# Tuning a nanobody against an Adhaeribacter DUF1801 protein

The target is a DUF1801 domain-containing protein from Adhaeribacter.

Target sequence: MTTIEEYIDAQPENLQPILHELRQLILITAPEFQESLKWGMPNYGLKKNICYLAAQKDKYVNFGFHEANLLHDAENLLEGTGAKMRHIKVYSLADIKTEAFQNLILQSLEQGKAKPVKKAQKTVS

Starting nanobody (numbered sequentially, not by an antibody scheme): EVQLVESGGGLVEAGGSLRLSCVASGLTLSDAYNAWFRQVPGQEREFVSHILRSSGRTYYADSVKGRFTISRDNAKNAMYLQMNELKPDDTAVYYCAAVPLSGGRVTYRYGGYFWGQGTQVTVSS

Predicted complex (target, then binder):
Amino acid sequence: MTTIEEYIDAQPENLQPILHELRQLILITAPEFQESLKWGMPNYGLKKNICYLAAQKDKYVNFGFHEANLLHDAENLLEGTGAKMRHIKVYSLADIKTEAFQNLILQSLEQGKAKPVKKAQKTVS
Amino acid sequence: EVQLVESGGGLVEAGGSLRLSCVASGLTLSDAYNAWFRQVPGQEREFVSHILRSSGRTYYADSVKGRFTISRDNAKNAMYLQMNELKPDDTAVYYCAAVPLSGGRVTYRYGGYFWGQGTQVTVSS
């Protein structure tokens, strides 16, 4: 069984500080998130996984969001080609835009707690 | 030495109000993440609310949203929790918490929060 700490310790040394800082940022920003290892990487969410951390060889850490299409990304940090999933590539500690990342985390937390609103149906037969 | 000192707890009837205060020394709250947690004996600490450093954006646990208000007075280096419409389920020890930033970032080896000593809130029915 692999813990989050064991995952981080297994990564290249240049990425370990980035993983630790992003992990702490996620947990302090969204304390209600559950932390788990899914598909070999740290995942954070409520009932469903909302965001994740994935080391990419020795080059960078992906800070990703499973349903980023709903997020307001005021600073244009998110990238990727998928329909919903987007990520931020973090090459160094300097790439961690603390409050901008927190705003994305909080939006994703709030969206993960929101109940779907069904469109109003016409009441006339 | 960082110290967080809570005050304002006490015994109150259901439906009542209390205002908790947290005064920090050795740490500037405007350079940190600030949060309130609470703990019932035999349970882990539960998140209540936090306030972001720069924007002052607030976030609340669902159990207190609409009833509790977090605020910060940077001039007094103090944080507050206004608790309205108190319920017996709000009975707990309330903790002020802070995570200092270094260069605008959370350090990866910090391990979470500095904690106050706690203040007891008891809500009778």

All structures and outcomes here come from computational predictions of the interface, not from measurements.

## Step 1: Y59K/G111T

Binder Y59, in CDR2, hydrogen-bonds to target E32 and K113 and rests against L106 and L109. Binder G111, in CDR3, has no consistent partner. Summary for Y59K/G111T: a large predicted setback.

The model finds no reliable binding mode, so the starting design remains the incumbent. Lysine probably covers the leucines less well than a ring and brings a like charge near target K113, though the lost glycine may also matter.

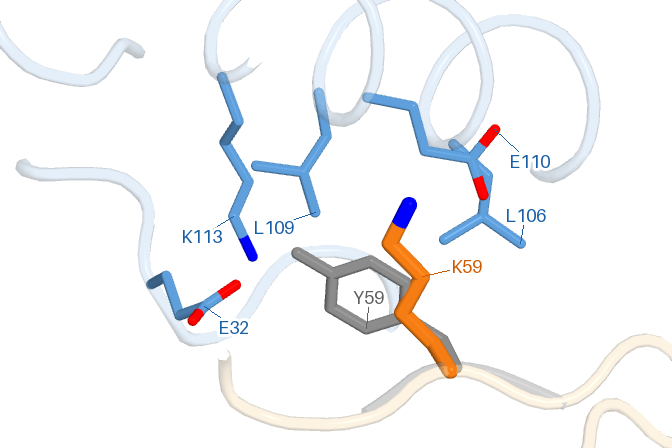
Y59K overlaid on the earlier pose, with the old side chain gray, the new one orange, and target E32, L106, L109, E110 and K113 blue. In every panel, a dashed line is a polar contact in that particular model; some don't hold up in repeat predictions, and the text doesn't count them.

## Step 2: H50I/G104H

In CDR2, H50 hydrogen-bonds to the backbone of target T29 and touches L106. In CDR3, the G104 backbone bonds to target T98. This mutant is classed as strongly affinity-reducing in the prediction.

No convincing complex emerges, and both swaps are dropped. Isoleucine cannot make histidine's hydrogen bond, and a bulky residue at 104 could distort the loop.

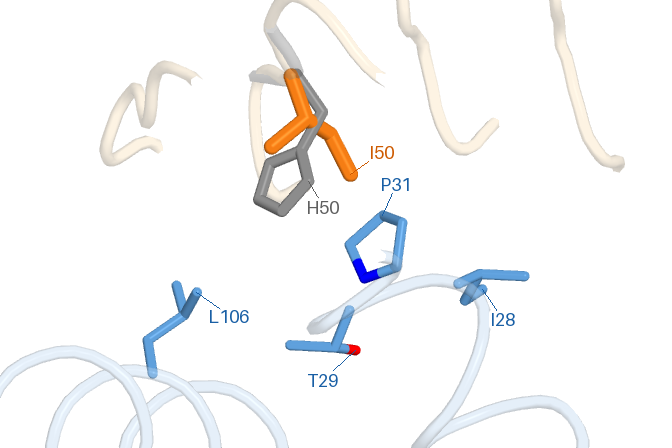
H50I overlaid on the earlier pose, near target I28, T29, P31 and L106.

## Step 3: S54R/G112Y

Binder S54, in CDR2, bonds to target E99 through both backbone and side chain, while G112 in CDR3 grazes target Q24. With S54R/G112Y, predicted affinity holds about steady.

R54 keeps only the backbone bond, and Y112 still just grazes Q24. The serine hydroxyl looks dispensable, perhaps because a positive charge near E99 compensates. The incumbent stays.

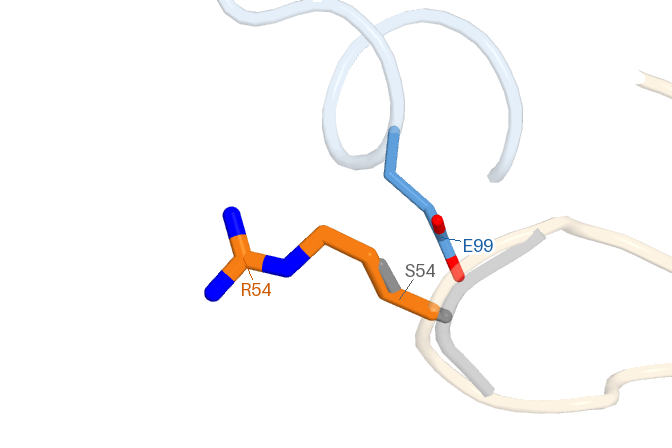
S54R beside target E99.

## Step 4: S54R/G103S/R105G

The swap at S54, partner of target E99, now comes with two in CDR3, where G103 has no lasting contact and R105 lies against target E21 and L93. When these are introduced, the modelled complex is far weaker.

The variant cannot be placed reliably and is discarded. Since S54R is tolerated in step 3, suspicion falls on CDR3, where removing one glycine and adding another may change the loop's shape.

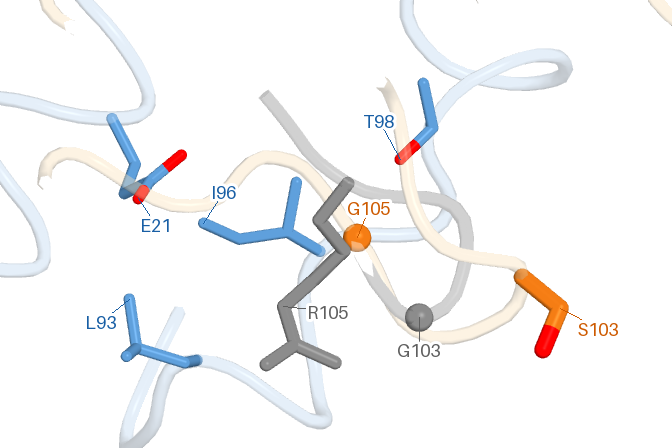
R105G and G103S with target E21, L93, I96 and T98.

## Step 5: S54K/S55H

Both CDR2 serines hold target E99 through backbone and side-chain hydrogen bonds. The S54K/S55H variant is predicted to bind far worse.

It has no dependable docking geometry and is not kept. A plausible reading is that this turn needs a small residue at 55 to cradle the carboxylate, although lysine at 54 is not tested separately.

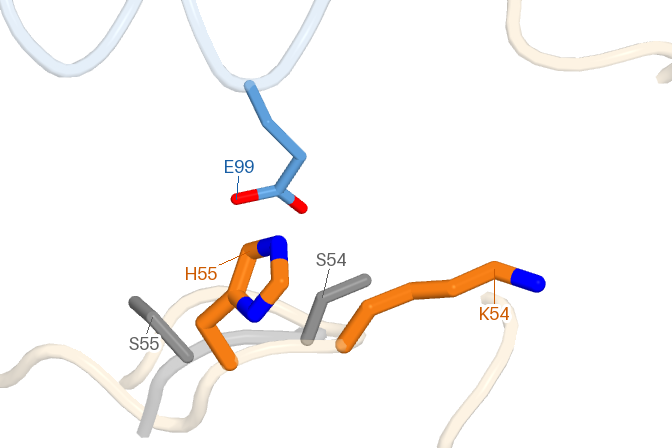
S54K and S55H beside target E99.

## Step 6: Y33L/S54R

In CDR1, Y33 contacts target L25, I28, T98 and Q102, hydrogen-bonding to the last. Binder S54 bonds to target E99. The predicted effect of Y33L/S54R on binding is strongly positive, making this the incumbent.

L33 touches only target I28, and R54 retains the backbone bond to E99. Binder H50 and framework D62 gain packing against target T29 and K113, respectively. A smaller residue at 33 may let the surrounding surface seat better, though neither swap is tested alone.

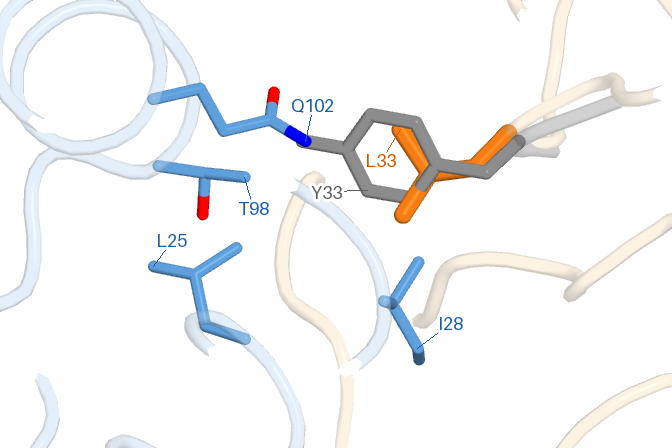
Y33L among target L25, I28, T98 and Q102.

## Step 7: R57N/Y59N/T107Y

In CDR2, R57 bonds to target N103, leans on L106 and forms a salt bridge with E110. Binder Y59 spans target E32, L106, L109, E110 and K113, while T107 in CDR3 brushes target E21. In summary, the trio is a large predicted setback and is dropped.

The asparagines keep bonds to target N103 and E32, but Y107 finds no stable partner and the nanobody shifts. Binder Y60 and K65 pick up target K113 and E110, while binder G104 and R105 lose their contacts. Reduced coverage of the target's leucines is a likely contributor.

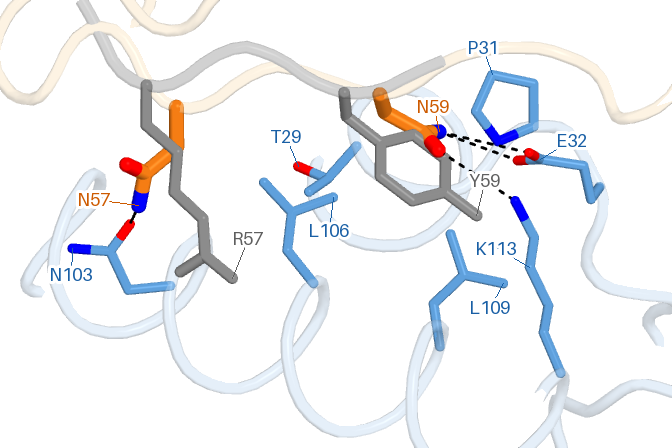
Y59N and R57N with target T29, P31, E32, N103, L106, L109 and K113.

## Step 8: R53V/V106I/G112N

These binder residues make only glancing contacts: R53 (CDR2) with target E99, V106 (CDR3) with target E21, Q24, L25, I28 and T98, and G112 with target Q24. The computed classification is strongly affinity-reducing.

No trustworthy pose results, and the incumbent stands. Such light contacts do not explain so large a loss.

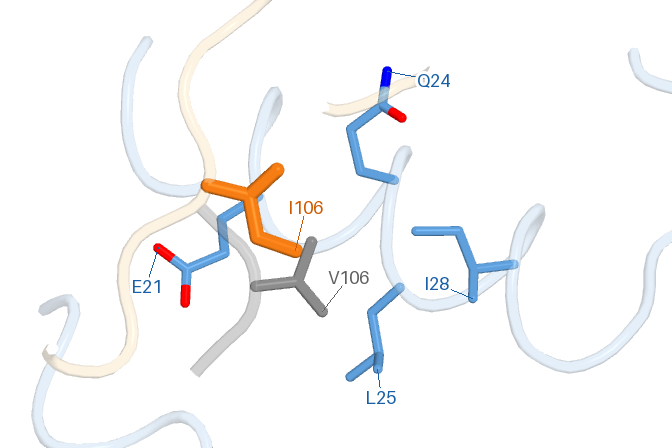
V106I overlaid on the earlier pose, near target E21, Q24, L25 and I28.

## Step 9: L52F/R57Q/G104H

In CDR2, L52 nestles against target E99, Q102 and L106, and R57 reaches target N103, L106 and E110. The backbone of binder G104 bonds to target T98. With these swaps, predicted affinity falls sharply.

The binding mode becomes uncertain, and nothing carries forward. Phenylalanine may be too bulky against the helix, but G104H, also present in step 2, is another candidate.

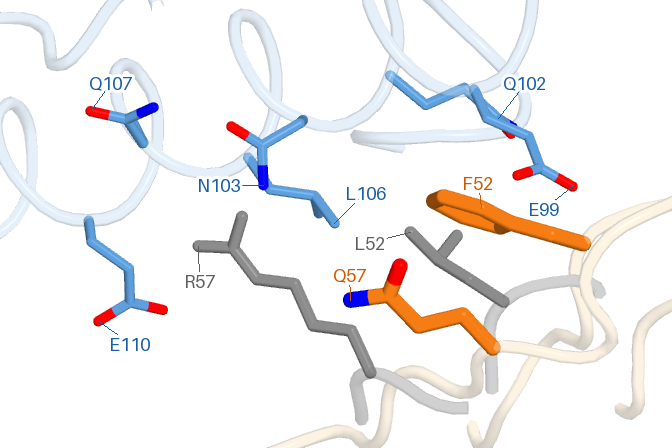
L52F and R57Q with target E99, Q102, N103, L106, Q107 and E110.

## Step 10: Y59W/Y108F

Binder Y59 bonds to target E32 and K113 while covering L106, L109 and E110. In CDR3, Y108 sits against target P17 and H20. When Y59W/Y108F is introduced, the predicted complex is much weaker, so the incumbent stays.

W59 keeps broad packing and the E32 bond but loses the bond to K113. F108 leaves its old partners and only skims target Q24. An aromatic ring alone seems insufficient at one or both positions.

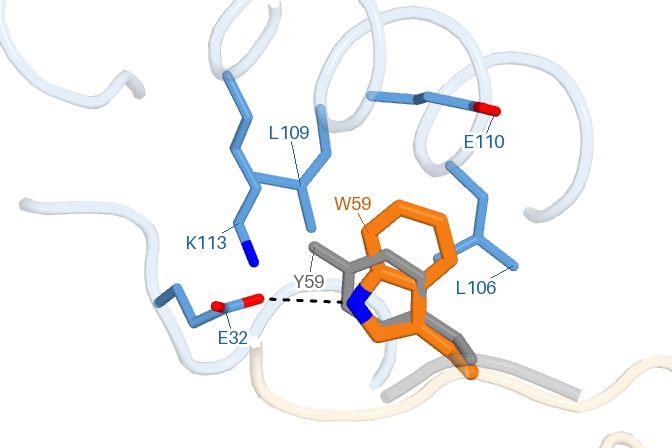
Y59W with target E32, L106, L109, E110 and K113.

## Step 11: H50N/R105E/G112Y

Binder H50 bonds to the target T29 backbone and touches L106. Binder R105 forms a salt bridge with target E21 and touches L93, and binder G112 grazes target Q24. The H50N/R105E/G112Y variant is predicted to bind far better and becomes the incumbent.

N50 bonds to the backbones of target I28 and T29, while Y112 lies against I28 and also bonds to its backbone. E105 has no steady partner and binder G104 loses its bond, but binder V106 gains target L93 and binder Y110 gains target H20 and R23. The new grip around I28 and the redistributed CDR3 contacts probably outweigh the lost salt bridge, though credit belongs to the set.

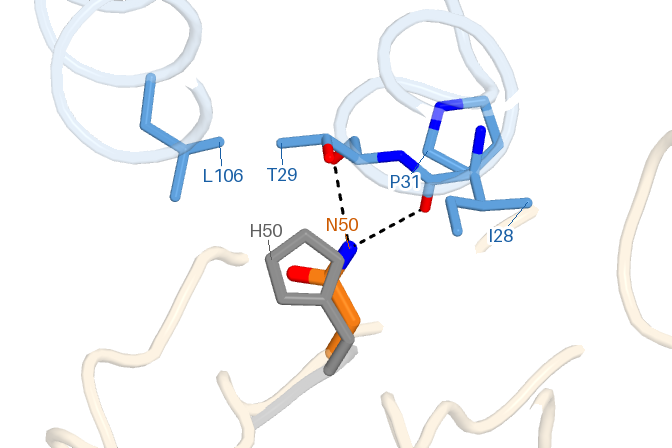
H50N with target I28, T29, P31 and L106.

## Step 12: G111D/Y112K

The backbone of binder G111 now bonds to target Q24, and its neighbour Y112 holds target I28. The computed effect of G111D/Y112K is strongly negative.

The model settles on no clear pose, and the pair is rejected. Lysine gives up the ring against I28, and position 111 may need glycine's backbone freedom, which would also fit step 1.

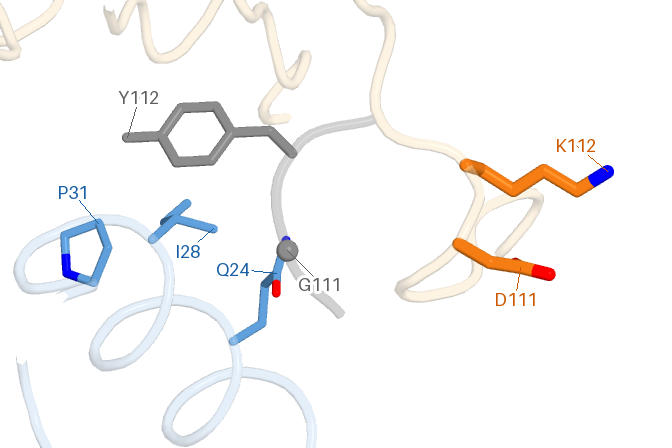
Y112K and G111D overlaid on the earlier pose, near target Q24, I28 and P31.

## Step 13: R53K/L101M

Binder R53 brushes target E99, and L101 in CDR3 lightly touches target I28, T98 and Q102. Summary for R53K/L101M: a large predicted setback, leaving the incumbent in place.

K53 stays peripheral, while M101 and binder Y113 now press on I28. However, binder N50 loses its bond to I28, R57 its bond to target N103, and V106 its contact with target L93. Crowding around I28 may unsettle the wider interface.

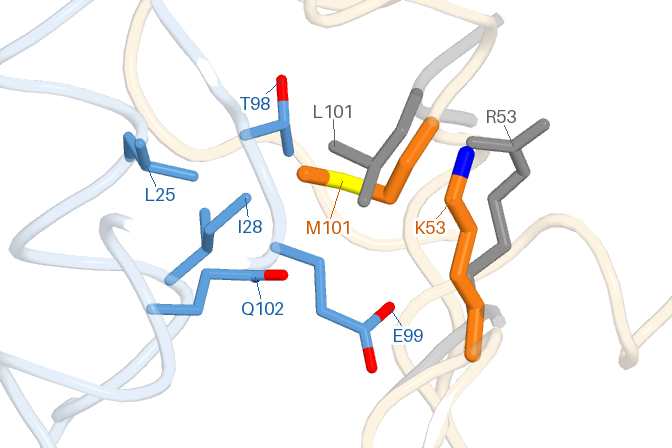
L101M and R53K with target L25, I28, T98, E99 and Q102.

## Step 14: V99S/Y108Q

In CDR3, V99 rests on target I28 and Y108 on target H20. The prediction classes this mutant as affinity-reducing, and it is not kept.

Q108 still contacts H20, but S99 only skims target Q24 and I28. Binder R57 loses its bond to target N103, and V106 its packing on target L93. A small polar serine is probably a poorer partner for isoleucine than valine is.

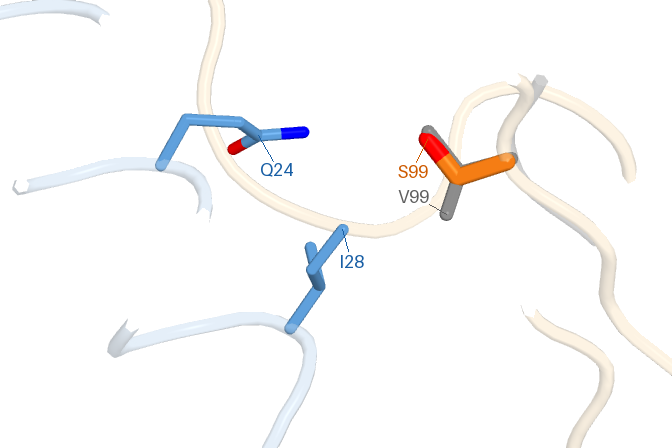
V99S near target Q24 and I28.

## Step 15: L52Y/S55H/Y110V

Binder L52 contacts target E99, Q102 and L106, and binder S55 bonds to E99. In CDR3, Y110 bonds to target H20 and lies along R23, Q24 and L27. With these three swaps, expected affinity falls steeply.

No credible complex is found, so the incumbent remains. Larger residues at 52 and 55 could crowd the E99 site, consistent with steps 5 and 9, while valine at 110 lacks tyrosine's reach and hydroxyl.

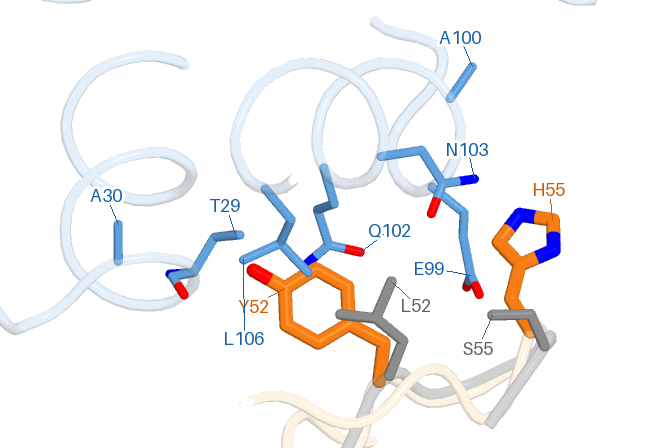
L52Y and S55H overlaid on the earlier pose, near target T29, A30, E99, A100, Q102, N103 and L106.

## Step 16: L33Q/R57S

Binder L33 touches target I28, and binder R57 engages target N103, L106 and E110. When L33Q/R57S is introduced, the modelled complex is about as tight as before, and the incumbent is retained.

Q33 keeps the I28 contact and adds a bond to target Q102. S57 merely brushes N103, and binder N50 loses its bond to I28. Either the arginine matters less than its contacts suggest, or the glutamine offsets its loss.

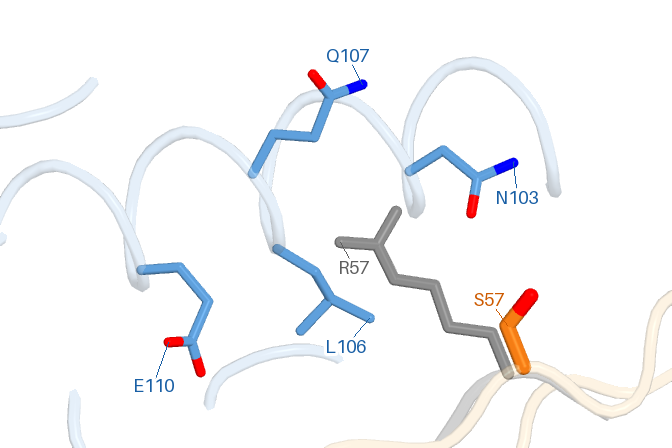
R57S with target N103, L106, Q107 and E110.

## Step 17: R53E/R54I/R57K

Of these CDR2 arginines, R53 grazes target E99, R54 lies against it and bonds through its backbone, and R57 reaches target N103, L106 and E110. The variant is predicted to bind far worse.

It yields no reliable pose and is dropped. Removing two positive charges and adding a negative one near E99 is plausibly unfavorable, although the swaps cannot be separated.

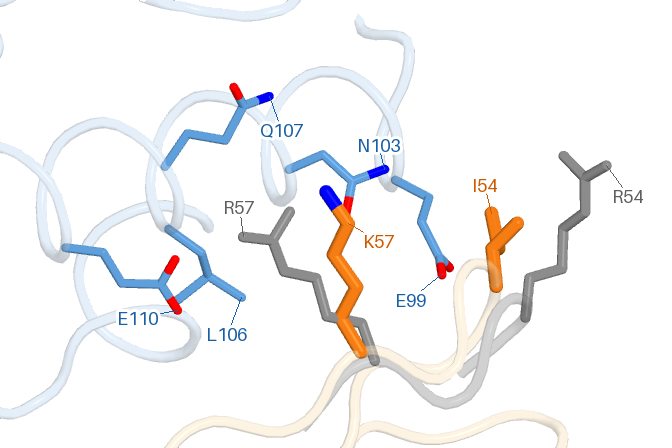
R57K and R54I overlaid on the earlier pose, near target E99, N103, L106, Q107 and E110.

## Step 18: L33Y/S55K

Binder L33 sits on target I28, and binder S55 bonds to target E99 through backbone and hydroxyl. The predicted effect of L33Y/S55K is strongly negative, so neither swap is kept.

Y33 touches I28 and regains its bond to target Q102. K55 has no stable contact, and binder L52 and R54 lose their hold on E99 too. Disruption of that site is a likely cause, and the returning bulk at 33 may add to it.

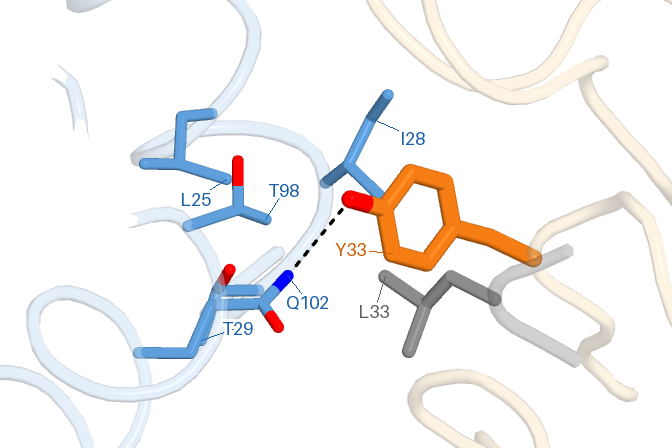
L33Y among target L25, I28, T29, T98 and Q102.

## What this target wants from a binder

The best design comes from step 11 and carries Y33L/H50N/S54R/R105E/G112Y. Its interface is modelled confidently, and it is predicted to bind far better than the start.

Final sequence: EVQLVESGGGLVEAGGSLRLSCVASGLTLSDALNAWFRQVPGQEREFVSNILRRSGRTYYADSVKGRFTISRDNAKNAMYLQMNELKPDDTAVYYCAAVPLSGGEVTYRYGYYFWGQGTQVTVSS

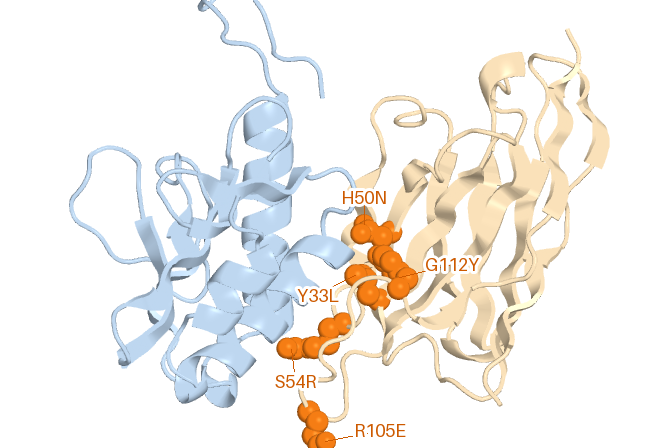
The final complex, with the target pale blue, the binder pale orange and the side chains that differ from the start as orange spheres.

Because every step combines swaps, preferences at single positions are inferences. Around target I28 and T29, the predictions favor modest side chains that pack without crowding (binder L33 and V99), plus donors for the target's backbone (binder N50 and Y112). Framework F37 and F47 cover nearby target P31.

At target E99, they favor a compact CDR2 turn with leucine at 52 and serine at 55. Binder position 54 bonds through its backbone and accepts arginine. Tyrosine suits the mixed polar and hydrophobic patches: binder Y59 over target E32, L106, L109 and K113, and binder Y108 and Y110 along the target helix from H20 to L27. The salt bridges from binder positions 57 and 105 appear negotiable when other swaps accompany their loss.

The predictions disfavor designs with aromatics at binder position 52, large residues at 55, isoleucine at 50, histidine at 104, or replacements for Y59 or G111. Even conservative swaps at the edge of the interface, such as R53K/L101M, can cost a great deal of predicted affinity.